Engineer: The target is the bacterial DNA mismatch repair protein MutT, and the binder is an 84-residue minibinder. Which surface of the target does the binder cover? These are the starting sequences.
Target: MTEVTKNPRVGVGVFVFKSGKFLMGKRLGSHGEGSWSVPGGHLEFSESFADTAKREVLEETGLKIKNIRFGAVTNDYFKDENKHYVTVWMVSDYESGEATILEPDKYVEQDWFDFNNLPAPLFLPWEQLLKSEFINNIRKQN
Starting binder: NELSEDELDFMYFARWLVQQIADELRKQNAAASNDGGAGGELTESDRRQLEDFIQELLEQFRAYFGDDEEDEAAFAAMLRAALQ

In silico complex, binder last:
């Protein structure tokens, strides 16, 4: 009998576009430490994906965002840690504020990037994201 | 033929998640309509992305619980019901 000990967790990653670039941070203090991703966090009780996106971006960076929409979903298995995440990737536009590292226990660096100049290394879920149709669609729009 | 508790937990979680994503897409597609059209519908692009995700969930189910053609077909139909 094959045993499944846990269902996957649901994470939300948020692209915040400003002038054709999006904000990324270097992760600290959790799985994938030292790798780069967009702002994000876990889906919380009673939140929509858009609620999570708005909350996490504000909490982590101080930015307000608008035009929040679904971009992609990836199914991410961290083989060495035997962990399974489903990542819901949301897309948004910068509305106001100055990007600030507000949770320095979670992120150590932060800057704006585009798909032709991504930082390295990327957080594992980006492997699946970069293979997806989302990347083709979002590159055309920006 | 009989599904374990773990199999049922995974199937329900997967169905719930696909439904939540589909509903979010329907909601945002409805909001994009300016002329007061019918409720939001999944676009063809939405359906392709969700179908790809469903295939990954089916592969993961198969990897965890083994190859049972009837169980997989039933699970696939359950997941695809969210797209209707």

Analyst: It covers a largely greasy patch of strands, with V10, F70, V73 and V86 at its heart and F49 beside it on a helix. Polar N75 and H84 lie along one part, and the loop residues N7 and P8 along another. The binder meets this patch with two helices. On helix 1, F13, L17, I21 and L25 supply greasy side chains, and Q28 hydrogen-bonds to the backbone of F70. On helix 2, F53 packs on the strands and Q49 bonds to the backbone of V73. Nothing here has been tested at the bench: the structures, and every effect on binding, are a model's predictions.

Engineer: Take L25Q, F53A and Q60Y together. In the binder, L25 packs on target F70, F53 covers V73, N75 and V86, and Q60 hydrogen-bonds to N75 and H84. Does this variant bind more tightly than the working design?

Analyst: No; predicted binding is weaker, so the starting design remains the working design. Q25 only grazes F70, A53 keeps V73 alone, and Y60 still packs on N75 and H84 but without the hydrogen bonds. Lost greasy contact is a plausible reason, though the three mutations can't be separated.

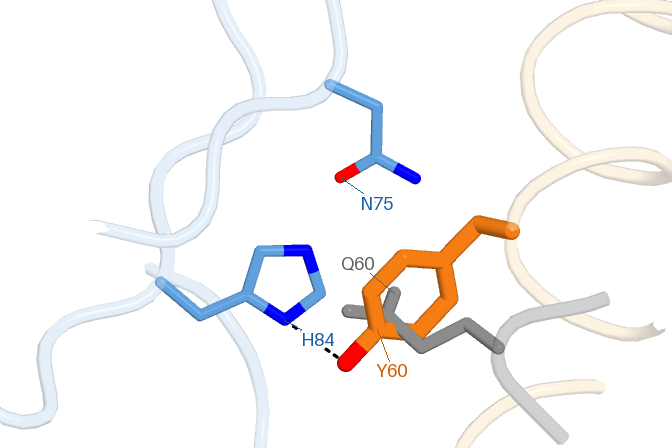
Close-up of Q60Y with target residues N75 and H84; the old side chain is gray, the new one orange and the target blue. Only one of the repeated predictions is pictured each time, with dashes for its possible hydrogen bonds; a bond that most other predictions lack is treated as absent in the text.

Engineer: Next is Q55A alone, on helix 2. Q55 has no steady contact with the target. Is the mutation bad news for binding?

Analyst: No, the prediction is good news: tighter binding. A55 doesn't touch the target either, so the contacts don't explain the gain. Q55A is carried forward.

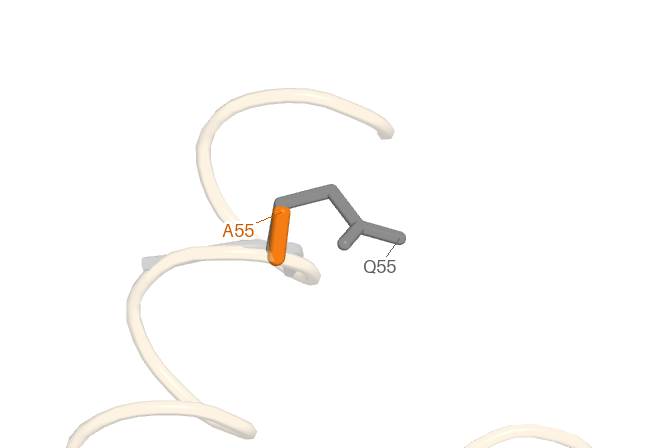
Close-up of Q55A, with no target residue close enough to be drawn.

Engineer: I need a binder at least as good as the working design. Q20L and E24T both sit on helix 1, where Q20 packs on target F49 and E24 on M90. Does this variant clear the bar?

Analyst: Yes, and it is predicted to surpass it. L20 stays on F49, T24 now joins it there, and the nearby L17 gains V10. Swapping a polar and a charged side chain for less polar ones probably suits aromatic F49, but the pair can't be split. Both mutations stay.

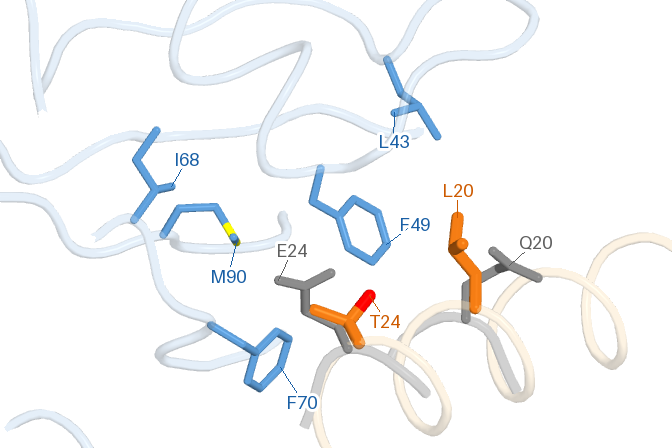
Close-up of Q20L and E24T with target residues L43, F49, I68, F70 and M90.

Engineer: Now L17V, L20F and Y64W. L17 packs on V10, F49 and V86, and L20 on F49. On helix 2, Y64 packs on K6 and hydrogen-bonds to H84. Does this variant bind more tightly?

Analyst: No, predicted binding is essentially unchanged, and the working design stands. V17 barely reaches V10 and V86, while F20 adds L43 to F49. W64 packs on Y77 and H84 but gives up the hydrogen bond. Gains and losses may simply offset each other.

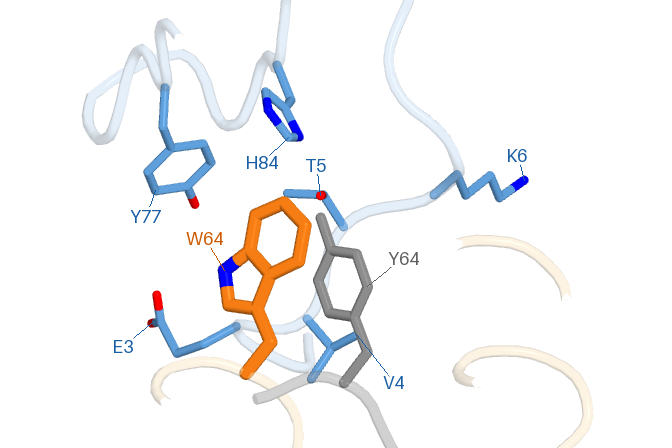
Close-up of Y64W with target residues E3, V4, T5, K6, Y77 and H84.

Engineer: What about L25F, Q28H and E56D? L25 packs on F70, Q28 packs on R69 and hydrogen-bonds to the backbone of F70, and E56 just brushes N75. Is this bad news for binding?

Analyst: Yes, very bad news by the prediction: binding is much weaker. The model can't place this binder on the target with any confidence, so there are no new contacts to read. Nor can the blame be assigned among the three. None is kept.

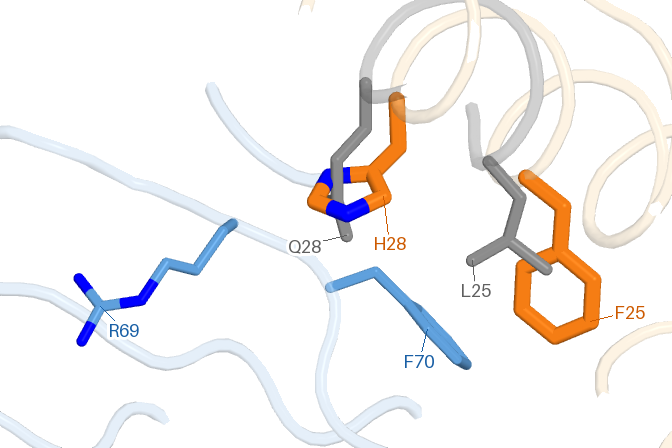
Close-up of L25F and Q28H with target residues R69 and F70.

Engineer: I still need at least the working design's strength. D6E, F13W and L20A all fall on helix 1. D6 lies lightly against E3 and K6, F13 packs on N7, P8 and V10, and L20 packs on F49. Does the variant clear that bar?

Analyst: Yes, it is predicted to match it, without improving on it, so the working design doesn't change. W13 keeps all three contacts and adds V86. A20 still reaches F49, and E6 has no steady contact. The larger aromatic may make up for the smaller A20, but that is a guess about a combined change.

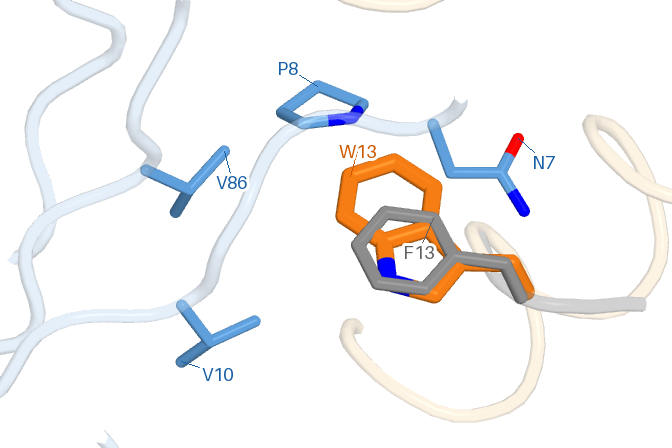
Close-up of F13W with target residues N7, P8, V10 and V86.

Engineer: Then L20A, T24F and Q49E. L20 and T24 both pack on F49. Q49, on helix 2, packs on A72 and V73 and hydrogen-bonds to the backbone of V73. Does this variant bind more tightly than the working design?

Analyst: No; binding is predicted to be weaker, and the mutations are dropped. Yet F24 touches more of the target, namely F49, A50, F70 and M90, and E49 keeps its bond to the backbone of V73. The contacts don't account for the loss.

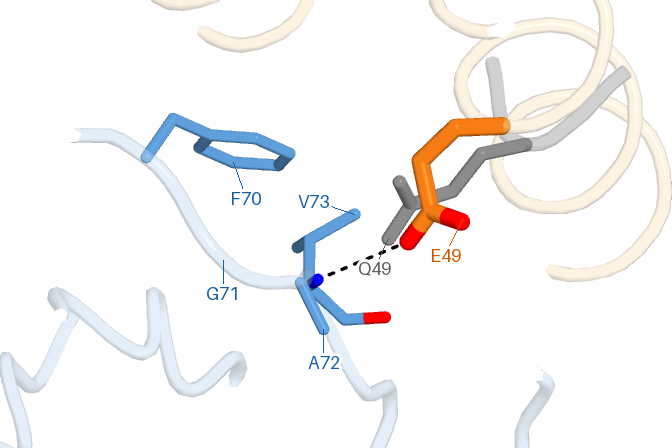
Close-up of Q49E with target residues F70, G71, A72 and V73.

Engineer: Q49M tests that helix 2 position by itself. The old glutamine has the contacts just described, with A72 and V73. Is losing it bad news?

Analyst: Neither good nor bad: predicted binding is about the same, and Q49 stays. M49 packs on F70 and loses the backbone hydrogen bond. Greasy contact may be making up for the lost polar one.

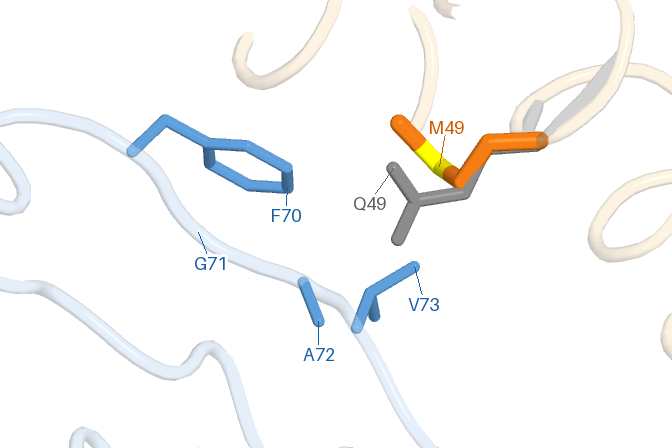
Close-up of Q49M with target residues F70, G71, A72 and V73.

Engineer: F53P is another single mutation on helix 2. F53 packs on V73 and V86. Does the variant at least equal the working design?

Analyst: No, it is predicted to fall far short. P53 keeps V73 but not V86. Elsewhere, R48 loses its salt bridge with target E133, and Q49 loses A72 and its bond to V73. Proline fits poorly inside a helix, so a disturbed helix 2 is the likely reason. F53 stays.

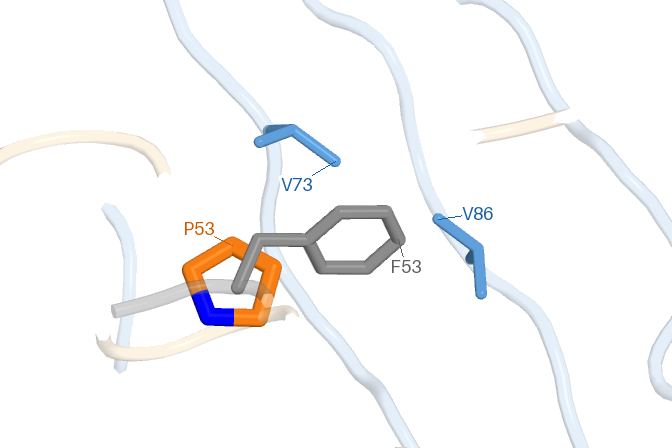
Close-up of F53P with target residues V73 and V86.

Engineer: Now F13Q, L17F and L20V on helix 1. F13 packs on N7, P8 and V10, L17 on V10, F49 and V86, and L20 on F49. Does this variant bind more tightly?

Analyst: No; predicted binding is much weaker, and the working design is kept. The model finds no reliable placement for the binder. Polar Q13 is a poor match for the greasy side of its site, which may contribute, but the other two mutations could matter as much.

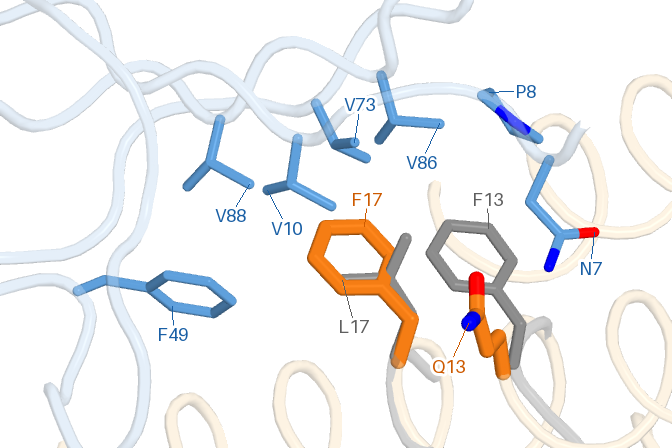
Close-up of F13Q and L17F with target residues N7, P8, V10, F49, V73, V86 and V88.

Engineer: F13W returns, now with D52R and Y64R on helix 2. F13 packs on N7, P8 and V10, D52 has no steady contact, and Y64 packs on K6 and hydrogen-bonds to H84. Is this bad news for binding?

Analyst: No, it's good news: binding is predicted to be tighter, and all three mutations are carried forward. W13 packs on N7, P8 and V86. R64 bonds to the backbone of K6, R52 comes near E133, and D9 gains a hydrogen bond to N7. The broad aromatic and the new polar contacts are plausible reasons, not separable ones.

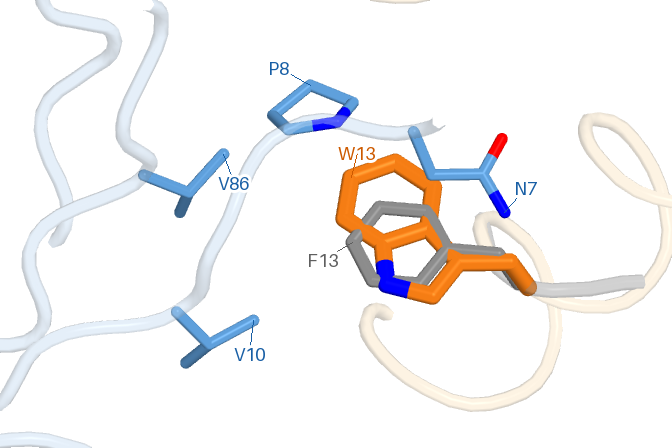
Close-up of F13W with target residues N7, P8, V10 and V86.

Engineer: Next, D6E, E56S and Q60T. D6 has no steady contact here. On helix 2, E56 packs on N75, while Q60 packs on H84 and hydrogen-bonds to it. Does the variant clear the bar set by the working design?

Analyst: Yes, and it is predicted to surpass it. S56 hydrogen-bonds to N75 through both its side chain and its backbone. T60 also bonds to N75 while still packing on H84. E6 touches nothing steadily. Small hydroxyl side chains seem to suit polar N75, though the three mutations arrive together. All are kept.

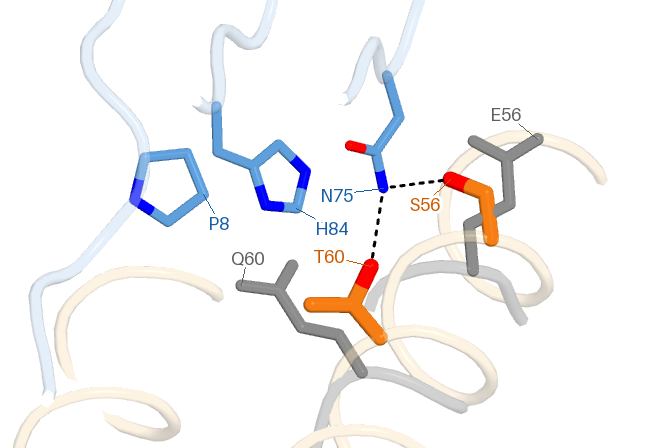
Close-up of E56S and Q60T with target residues P8, N75 and H84.

Engineer: R15Q and F65Y come as a pair. Neither R15 on helix 1 nor F65 on helix 2 has a steady contact with the target. Does this variant bind more tightly?

Analyst: No, predicted binding is essentially unchanged, so neither is adopted. Q15 and Y65 don't make contact either. R64 picks up a hydrogen bond to H84, with no visible benefit.

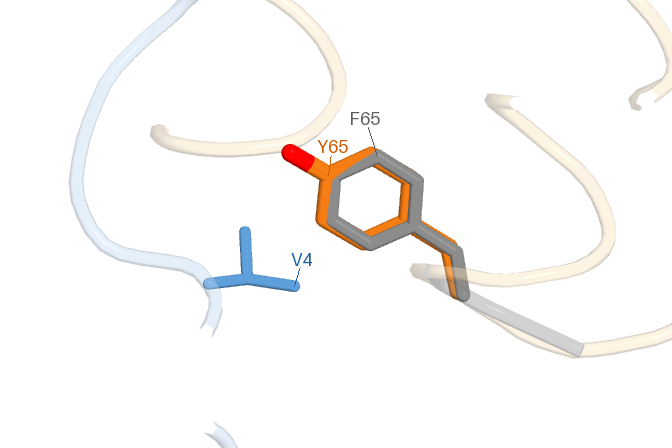
Close-up of F65Y with target residue V4.

Engineer: E2P, in the loop before helix 1, is paired with A74E on helix 3. Neither old residue meets the target. Is this bad news?

Analyst: Neither good nor bad, according to the prediction. P2 and E74 also stay clear of the target, which fits the flat result. The working design is unchanged.

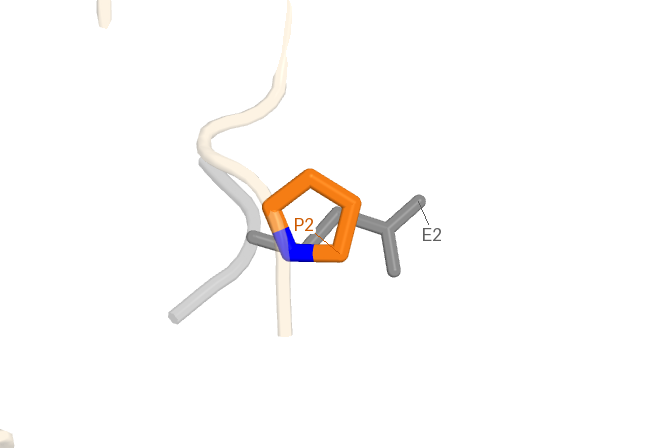
Close-up of E2P, with no target residue close enough to be drawn.

Engineer: What of E6D, S56K and R64Q? E6 has no steady contact, S56 packs on N75 and hydrogen-bonds to it, and R64 bonds to the backbone of K6. Does the variant match the working design?

Analyst: No, it is predicted to fall far short. K56 packs on N75 without the hydrogen bonds, Q64 has no steady contact, and D9 loses its bond to N7. Those lost polar contacts are a reasonable explanation for the group as a whole. E6, S56 and R64 stay.

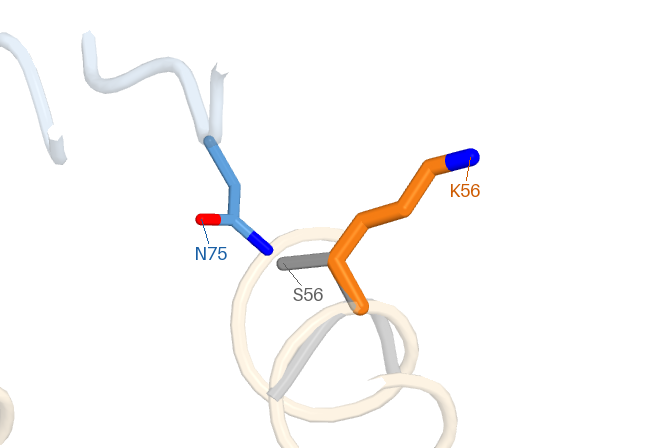
Close-up of S56K with target residue N75.

Engineer: Consider D9E, Q28K and Q49N. D9 hydrogen-bonds to N7. Q28 packs on R69 and bonds to the backbone of F70. Q49 packs on A72 and bonds to the backbone of G71 and V73. Does this variant bind more tightly?

Analyst: No; binding is predicted to be weaker, and nothing is carried over. E9 holds N7 only through its own backbone, K28 keeps R69 but loses the bond to F70, and the shorter N49 has no steady contact. Fewer hydrogen bonds to the strands probably hurt.

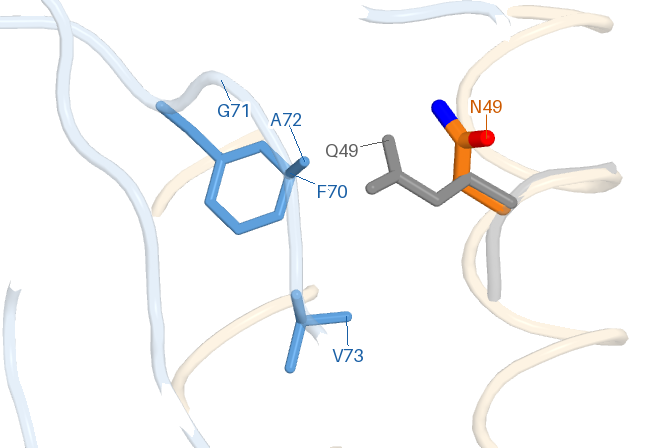
Close-up of Q49N with target residues F70, G71, A72 and V73.

Engineer: Then I21W, L25D and R64Y. I21 packs on F49, F70 and V73, L25 packs on F70, and R64 bonds to the backbone of K6. Is this bad news for binding?

Analyst: Yes, very bad news: predicted binding is much weaker, and the model has no dependable placement for the binder. A charged D25 facing greasy F70 is a likely problem, though not provably the main one. The working design holds.

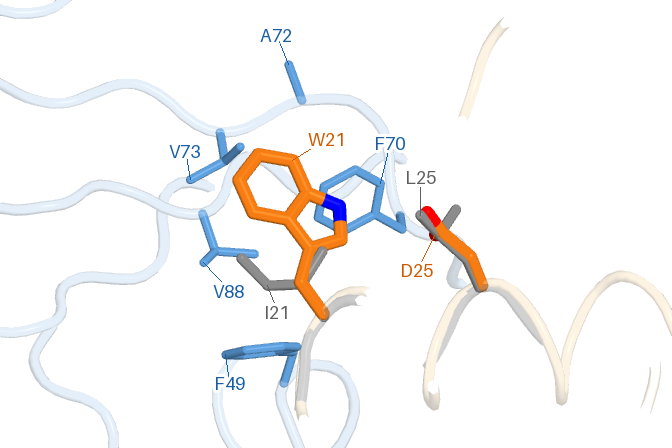
Close-up of I21W and L25D, laid onto the earlier design's pose, with target residues F49, F70, A72, V73 and V88.

Engineer: A82L is a single mutation on helix 3, where A82 makes no steady contact. Is the variant at least as good as the working design?

Analyst: Yes, it is predicted to match it, no more. L82 doesn't meet the target either, so little change is unsurprising. A82 is retained.

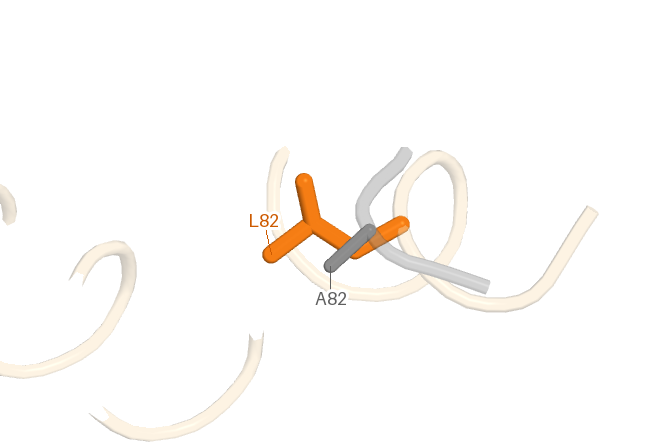
Close-up of A82L, with no target residue close enough to be drawn.

Engineer: And F53Y, alone? F53 packs on V73 and V86. Does the tyrosine bind more tightly?

Analyst: No; predicted binding is weaker. Y53 still packs on both valines, but W13 loses V10. The added hydroxyl may be unwelcome beside such greasy residues. F53 stays.

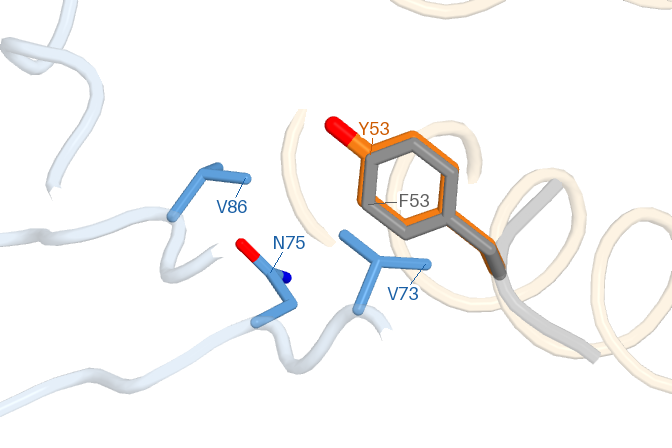
Close-up of F53Y with target residues V73, N75 and V86.

Engineer: So which design is the best overall, and how far is it from the start?

Analyst: It is the one that gained D6E, E56S and Q60T, on top of Q55A, Q20L, E24T, F13W, D52R and Y64R. Its predicted binding is far better than the starting design's, and its modelled interface is confident.
Final binder: NELSEEELDFMYWARWLVQLIADTLRKQNAAASNDGGAGGELTESDRRQLERFIASLLETFRARFGDDEEDEAAFAAMLRAALQ

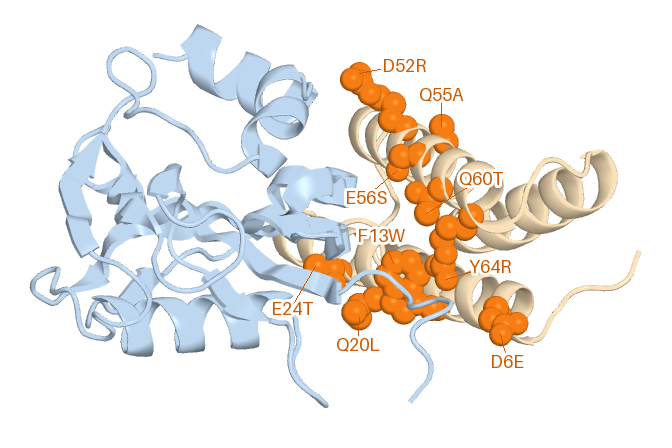
The whole final complex, with the target pale blue, the binder pale orange and the side chains that differ from the start as orange spheres.

Engineer: What does this target want from a binder?

Analyst: The predictions favor a greasy core on two helices. F53 is the clearest case: proline and tyrosine each weaken predicted binding on their own, and alanine appears in a weaker group, so keep phenylalanine against V73 and V86. Keep I21 and L25 greasy too, though every change there came in company. Position 13 favors a large aromatic, with tryptophan in one matching and one improved variant. Position 20 looks more forgiving, since alanine and phenylalanine each appear in a variant that holds level.

Around that core, the predictions favor polar side chains that reach specific partners: D9 for N7, Q28 for the backbone of F70, S56 and T60 for N75, and R64 for the backbone of K6. Q49 bonds well to the strand backbone, yet methionine alone does about as well there. Avoid proline within helix 2, charge facing F70, and lysine at position 56, the last two with the doubt that grouped mutations leave. Positions away from the target mostly change little, but Q55A shows that they can still matter for reasons the contacts don't reveal.